Scientist: How does the starting nanobody sit on its target, a TlpA family protein disulfide reductase from Sphingobacterium sp. SGL-16?

Target: MNHVRYSQILLDFWASWCGPCRKENPHVVAAYNTFKDKGFTVFGVSLDRDSQKEAWIKAIKDDGLDQWTHVSDLKFWSNEAALKYGVTGIPQNYLIDPSGKIIAKNLRGEQLHKTLEALLK

Nanobody: QVQLQESGGGLVQPGGSLRLSCAASGRIFNVIEYSWFRQAPGKEREFVATAELSDGRTFYADSVQGRFTVSRDNAKNTVYLQMNSLKPEDTAVYYCAILLLTSDEELKFYWGQGTQVTVSS

Structure prediction before any mutation:
């Protein structure tokens, strides 16, 4: 496994109005900073509604999330990606490997770091 | 587990009114908000209205603003949608939803079974 670099993507479902998500965001930032040079990145999907677009943009900056890609269709719980992935609660995430396979989900706090450490060592 | 039961749907002429009810039962605790969504045949499910419990704030989709009123009876775990000045475009299955804060610090969203509203001349 020496010299193999994974392109691991954390697909992260959240919203600016989601208190538990905001509490988790520092852990995601810490994981990103630790593992970004080992092929790890984050892809954020927000369940903000159209009236909350500015709050969404502000939350990205306030929580230090502006280092990776963020998307939202601004449709709240009717968000198309959330529906496709069967997301019925947030925060929710999926760790996706280079083949597109979901290899872990719902990684929060120190479990996120430990999982990435095991996969990207 | 949470169960939601909508009632009050039916057939009504344009310009008419209906009042939908939704009773929540099961493991109901830490309710954050009740919401209404709707889905017309062949269309995406779309947001209609929200009633937040903590501060009593309400939100409405632009298409229903001024015509629909969301309200709740917290003692009965019930949310209502008063629909006035109904239009053929309001024809859809209406779903209620509840947002809970779980003991695992997750915002969990539950859908009802839906009730049909048909506005036809």
């Amino acid at each position: 496994m020496n010299h193999v670099r994974y392109s691991q993507i954390l697909l992260d479902f959240w919203a600016s109005w989601c208190g538990p998500c905001r509490k988790e965001n520092p852990h995601v930032v810490a994981a990103y900073n630790t593992f970004k040079d080992k092929g790890f990145t984050v892809f954020g999907v927000s369940l903000d509604r159209d009236s909350q677009k500015e709050a969404w943009i502000k939350a990205i900056k306030d929580d230090g999330l502006d280092q990776w890609t963020h998307v939202s269709d601004l449709k709240f719980w009717s968000n198309e990606a959330a529906l496709k992935y069967g997301v019925t609660g947030i925060p929710q995430n999926y760790l996706i490997d280079p083949s597109g396979k979901i290899i872990a989900k719902n990684l929060r706090g120190e479990q996120l770091h430990k999982t990435l450490e095991a996969l990207l060592k | 587990q949470v169960q939601l039961q909508e009632s009050g749907g039916g057939l009504v002429q344009p310009g008419g009114s209906l009042r939908l009810s939704c009773a929540a039962s099961g493991r109901i605790f830490n309710v954050i908000e009740y919401s209404w969504f709707r889905q017309a045949p062949g269309k995406e499910r779309e947001f209609v209205a929200t009633a937040e419990l903590s501060d009593g704030r309400t939100f409405y989709a632009d298409s229903v603003q001024g015509r629909f009123t969301v309200s709740r009876d917290n003692a009965k775990n019930t949310v209502y949608l008063q629909m006035n000045s109904l239009k053929p475009e309001d024809t859809a299955v209406y779903y209620c939803a509840i947002l809970l804060l779980t003991s695992d610090e997750e915002l969990k969203f539950y859908w009802g079974q839906g009730t049909q509203v048909t506005v036809s001349s």

Colleague: All structures and outcomes here are predictions, untested by experiment. Numbering runs sequentially along each chain, without an antibody scheme. The binder's CDR3 lies against target W17, C18, P20 and the T88–I90 loop, while its framework residues F37 and F47 cover target F76. That design is our first reference.

Scientist: Do D104S, L107I and F109P together do anything to binding?

Colleague: Yes, they are predicted to strengthen it greatly, and this candidate becomes the reference. S104 gains a backbone hydrogen bond to target R108. I107 keeps leucine's packing and its backbone pairing with target I90. P109 still touches target W77 but, lacking an amide hydrogen, loses the backbone bond to T88. Their individual contributions can't be separated.

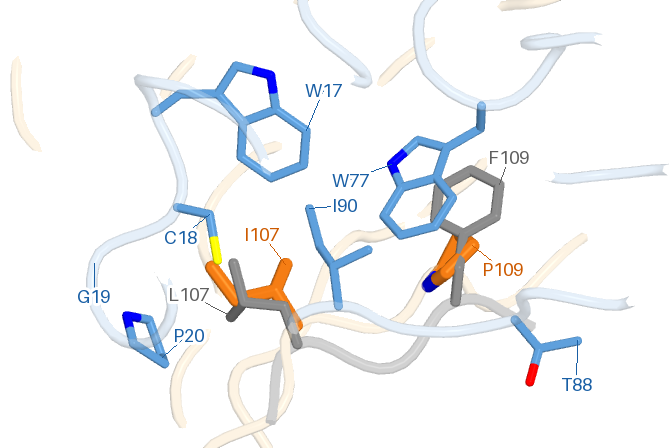
L107I and F109P near target W17, P20, W77 and I90, with old side chains gray, new ones orange and target residues blue. Only one of the repeated predictions is pictured each time, with dashes for its possible hydrogen bonds; the discussion ignores those that don't recur across predictions.

Scientist: What is the expected outcome of E105I?

Colleague: Much weaker predicted binding, with no reliable pose. Binder E105 forms a salt bridge with target K23 and a backbone hydrogen bond to target R108. Isoleucine can't pair with a charge, which may be part of the trouble.

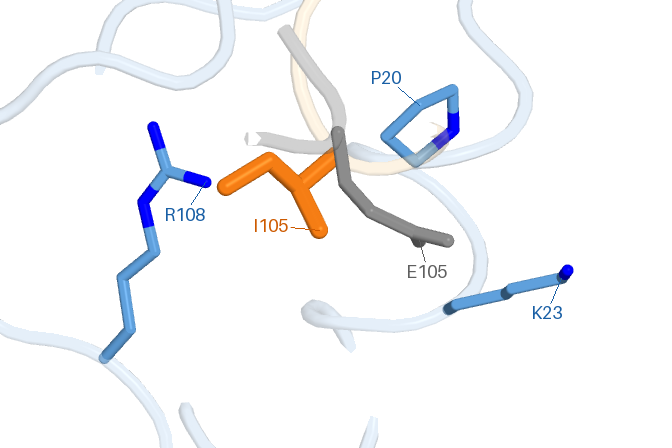
E105I beside target P20, K23 and R108.

Scientist: Should L53V, E106I and K108R go into affinity maturation?

Colleague: No, they seem to undermine predicted binding. Binder position 53 makes no lasting contact either way. I106 extends glutamate's packing from target G89 to I90, and arginine at 108 hydrogen-bonds to the backbone of target T88, where lysine just packs. These added contacts don't explain the decline.

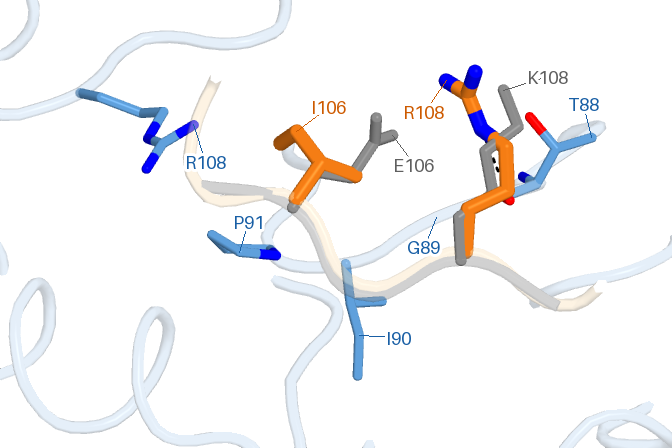
E106I and K108R along target T88, G89 and I90.

Scientist: If you tried E33Q, what would you anticipate?

Colleague: A steep predicted decline, without a dependable pose. In the reference, E33 of CDR1 forms a salt bridge with target R49. Glutamine is similar in size but neutral, so the charge appears to be what matters.

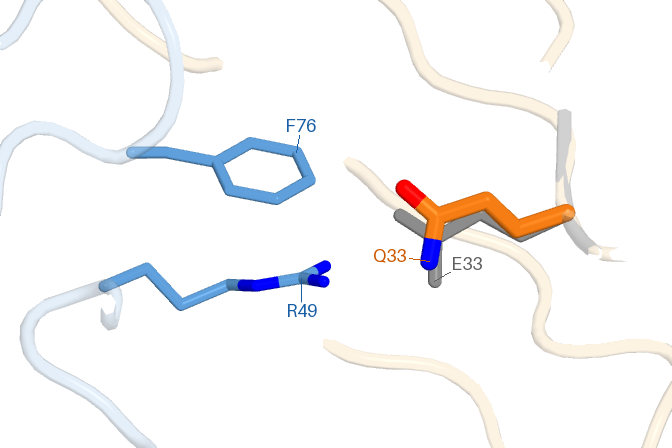
E33Q, laid onto the reference pose, near target R49 and F76.

Scientist: Do E106F, K108R and P109I affect binding?

Colleague: Yes, they weaken it in the model. F106 reaches target I90 as well as G89, and I109 restores the backbone bond to target T88, but the new arginine only grazes that loop. Again a hydrophobic residue at 106 accompanies a decline, though it isn't isolated.

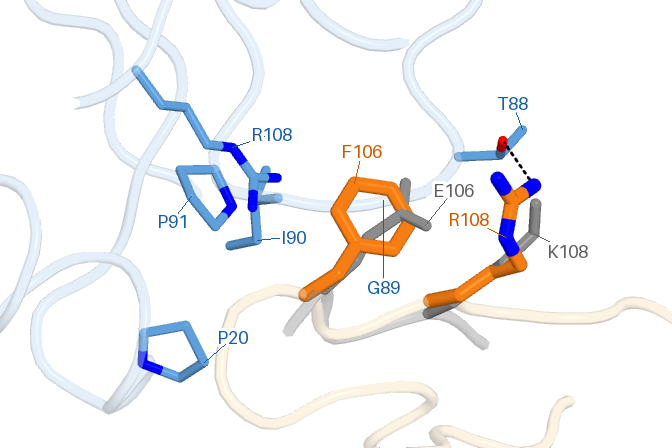
E106F and K108R near target T88, G89 and I90.

Scientist: What should we expect from E106N alone?

Colleague: Binding is predicted to diminish. Asparagine trades packing on target G89 for a hydrogen bond to the backbone of P91. Glutamate's length or charge may suit this spot better, although it shows no salt bridge.

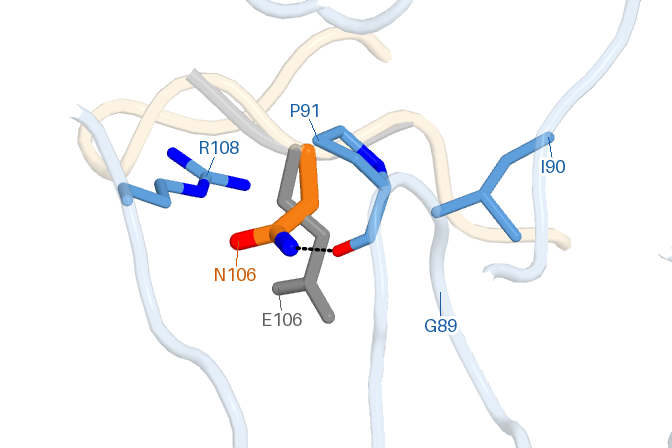
E106N beside target G89, I90 and P91.

Scientist: Are E105G, E106L and I107L worth carrying forward?

Colleague: No, predicted binding falls sharply, and no pose is trustworthy. Leucine at 107 already fits in the starting design, so I suspect the loss of both glutamates, with their contacts to target K23 and G89. Glycine may also loosen the loop.

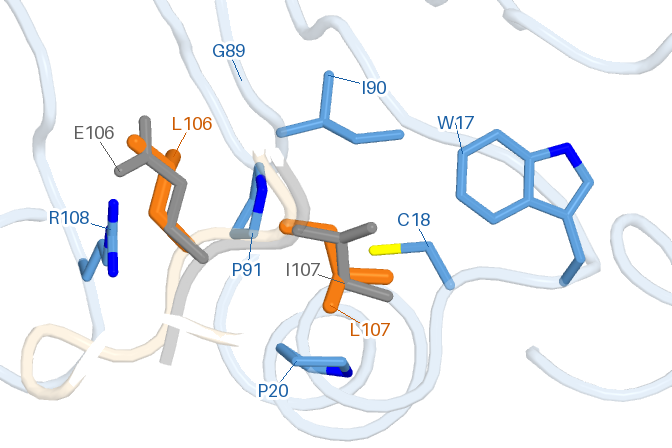
I107L and E106L near target W17, P20, G89 and I90.

Scientist: What would you anticipate from E105R?

Colleague: A decline in predicted binding. The backbone bond to target R108 survives, but the salt bridge with target K23 gives way to two neighbouring positive charges, which presumably repel. Binder E106 also leaves target G89.

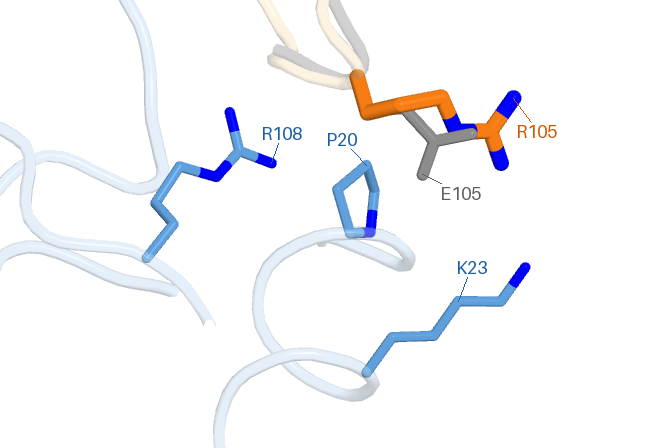
E105R near target K23 and R108.

Scientist: Do F59L, S104A and I107V make any difference?

Colleague: Yes, they are predicted to weaken binding. L59 packs against target R49, which phenylalanine only brushes. A104 keeps the backbone bond to target R108, and V107 keeps isoleucine's partners. The smaller side chains may fit less snugly, but the contacts show no clear cause.

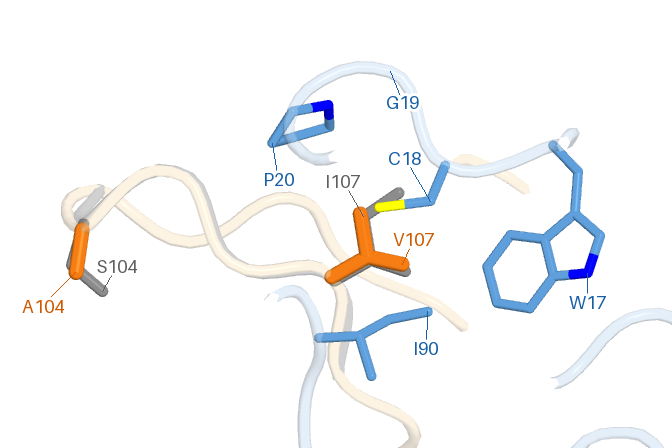
I107V and S104A, with target W17, C18, P20 and I90.

Scientist: What is the likely result of I32T, E52R and K108R?

Colleague: Binding is predicted to improve, so this becomes the reference. Binder R108 now hydrogen-bonds to both the side chain and backbone of target T88, where lysine only packs. Position 32 stays clear of the target, and 52 still just skims target Q52. Elsewhere, binder E44 gains a salt bridge with target K75, while E106 leaves G89. Arginine's bonds are a plausible cause, but K108R also appears in two weaker candidates and never alone.

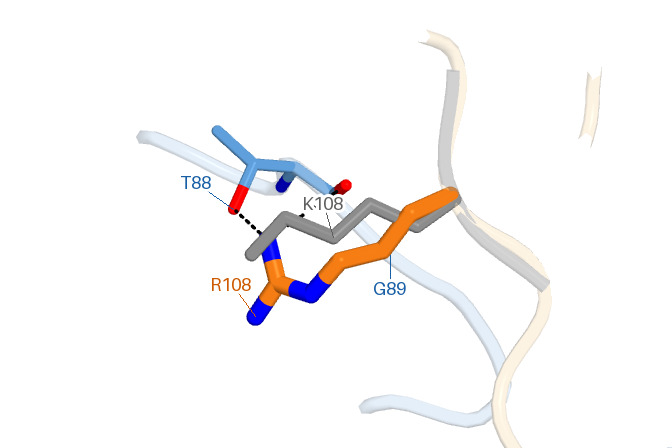
K108R beside target T88 and G89.

Scientist: Should F59V, R108D and P109S go into maturation?

Colleague: No, they seem to undermine predicted binding badly. The short aspartate loses arginine's bonds to target T88, and V59 loses phenylalanine's packing on target Q52. S109 bonds to T88 instead, but binder R45 and T50 lose hydrogen bonds to target S78 and R49.

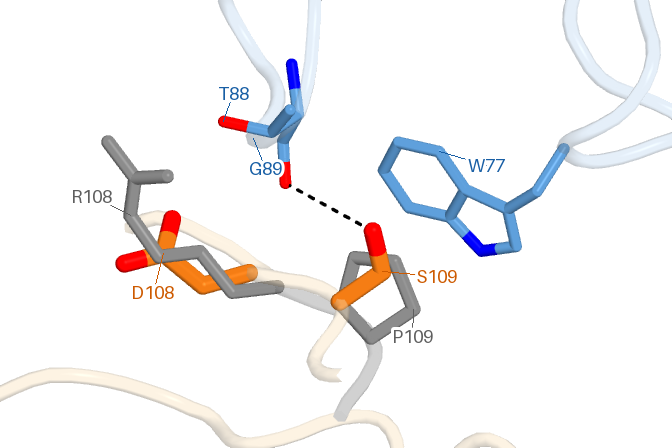
P109S and R108D near target W77, T88 and G89.

Scientist: And if you tried S35L, E105W and P109Y?

Colleague: I'd expect a large decline, and the model finds no convincing pose. All three add bulk: position 35 lies near target R49 and F76, 105 by target R108, and 109 against W77. Crowding is possible, but no single replacement can be blamed.

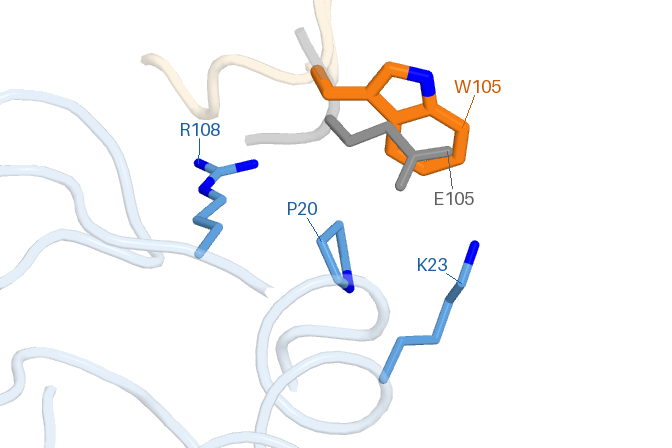
E105W, laid onto the reference pose, near target P20, K23 and R108.

Scientist: Do S35G, E105T and P109F change binding?

Colleague: Yes, they greatly weaken it in the prediction. G35 loses serine's faint contacts, while T105 adds a hydrogen bond to target R108. F109 reaches beyond target W77 to L47 and the T88–I90 loop. Meanwhile binder F47 leaves target R49 and F76, and R45 loses S78, so the larger ring may be displacing the framework.

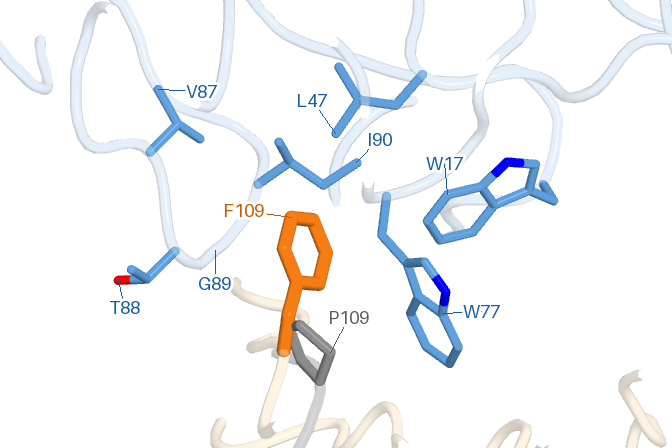
P109F among target L47, W77, T88 and I90.

Scientist: What is the expected outcome of P109S by itself?

Colleague: A drop in predicted binding. Serine keeps the contact with target W77 and regains the backbone bond to T88, and binder R45 adds hydrogen bonds too. Since those gains don't account for a decline, I infer that proline's ring helps hold CDR3 in shape.

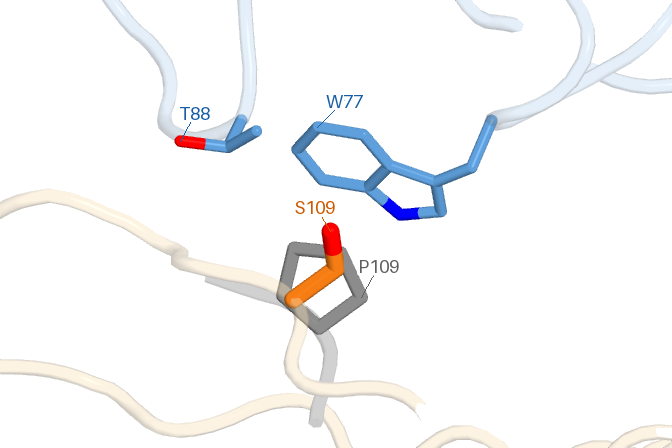
P109S beside target W77 and T88.

Scientist: Would you take S35L, L99V and I107V into maturation?

Colleague: No, they seem to reduce predicted binding. L35 gains packing on target F76, but V99 loses leucine's contacts with target W17, F76 and W77, and V107 lets go of W17. Valine looks too short for this aromatic patch. Binder E33 and T50 also lose their hold on target R49.

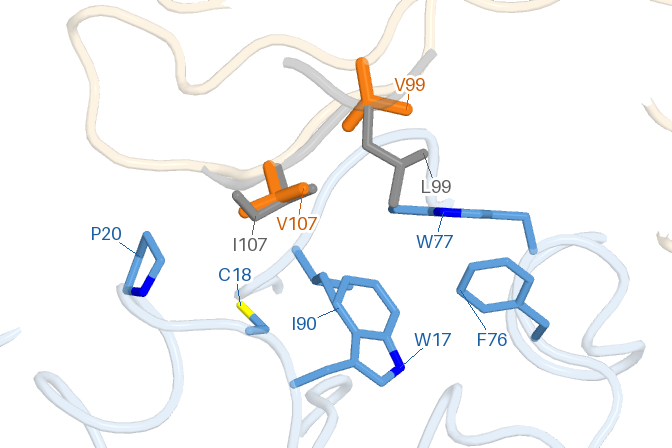
I107V and L99V near target W17, P20, F76 and W77.

Scientist: What would you anticipate from V31A?

Colleague: A predicted improvement, making it the reference. Neither side chain at this CDR1 position keeps contact with the target. Binder R108 gains packing on target G89 and F59 leaves target Q52, but the contacts don't really explain the benefit.

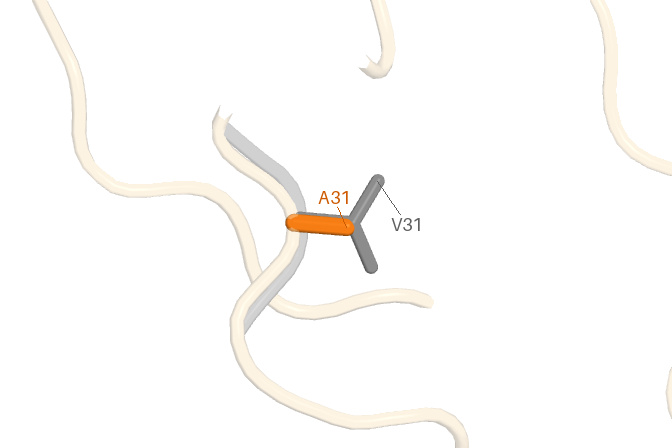
V31A, with no target residue close enough to be drawn.

Scientist: Which design is best overall?

Colleague: That candidate, which carries V31A, I32T, E52R, D104S, L107I, K108R and F109P. It is predicted to bind far better than the start, with a confidently modelled interface.

Final sequence: QVQLQESGGGLVQPGGSLRLSCAASGRIFNATEYSWFRQAPGKEREFVATARLSDGRTFYADSVQGRFTVSRDNAKNTVYLQMNSLKPEDTAVYYCAILLLTSSEEIRPYWGQGTQVTVSS

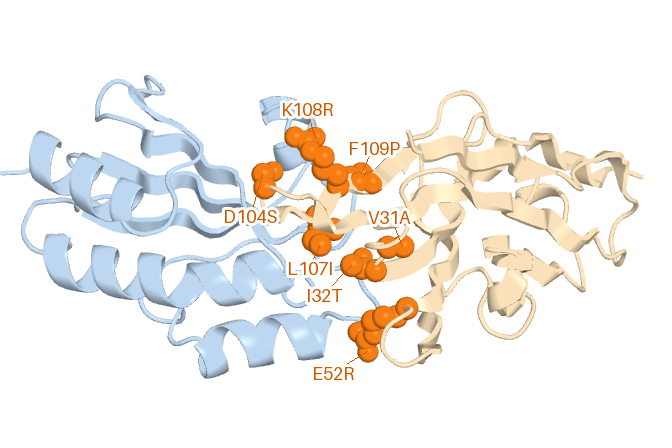
The final complex, with the target pale blue, the binder pale orange and side chains that differ from the start as orange spheres.

Scientist: So what does this target want from a binder?

Colleague: The predictions favor hydrophobic cover for target W17, P20, F76 and W77, supplied by binder F37, F47, L99, I107 and W111. They favor a negative charge at binder 33 facing target R49, and glutamates at 105 and 106, even though the final pose shows neither the K23 salt bridge nor the G89 contact. CDR3 does best with backbone bonds to target R108 and I90, proline at 109 and, less certainly, arginine at 108 bonding to target T88.

They disfavor neutralizing E33, putting a hydrophobic or positive side chain at 105, and replacing E106 or P109. Candidates that shorten 99, 107 or 108 also fare worse, though always alongside other replacements. Extra contacts alone are a poor guide, since several candidates gain them and still lose predicted binding.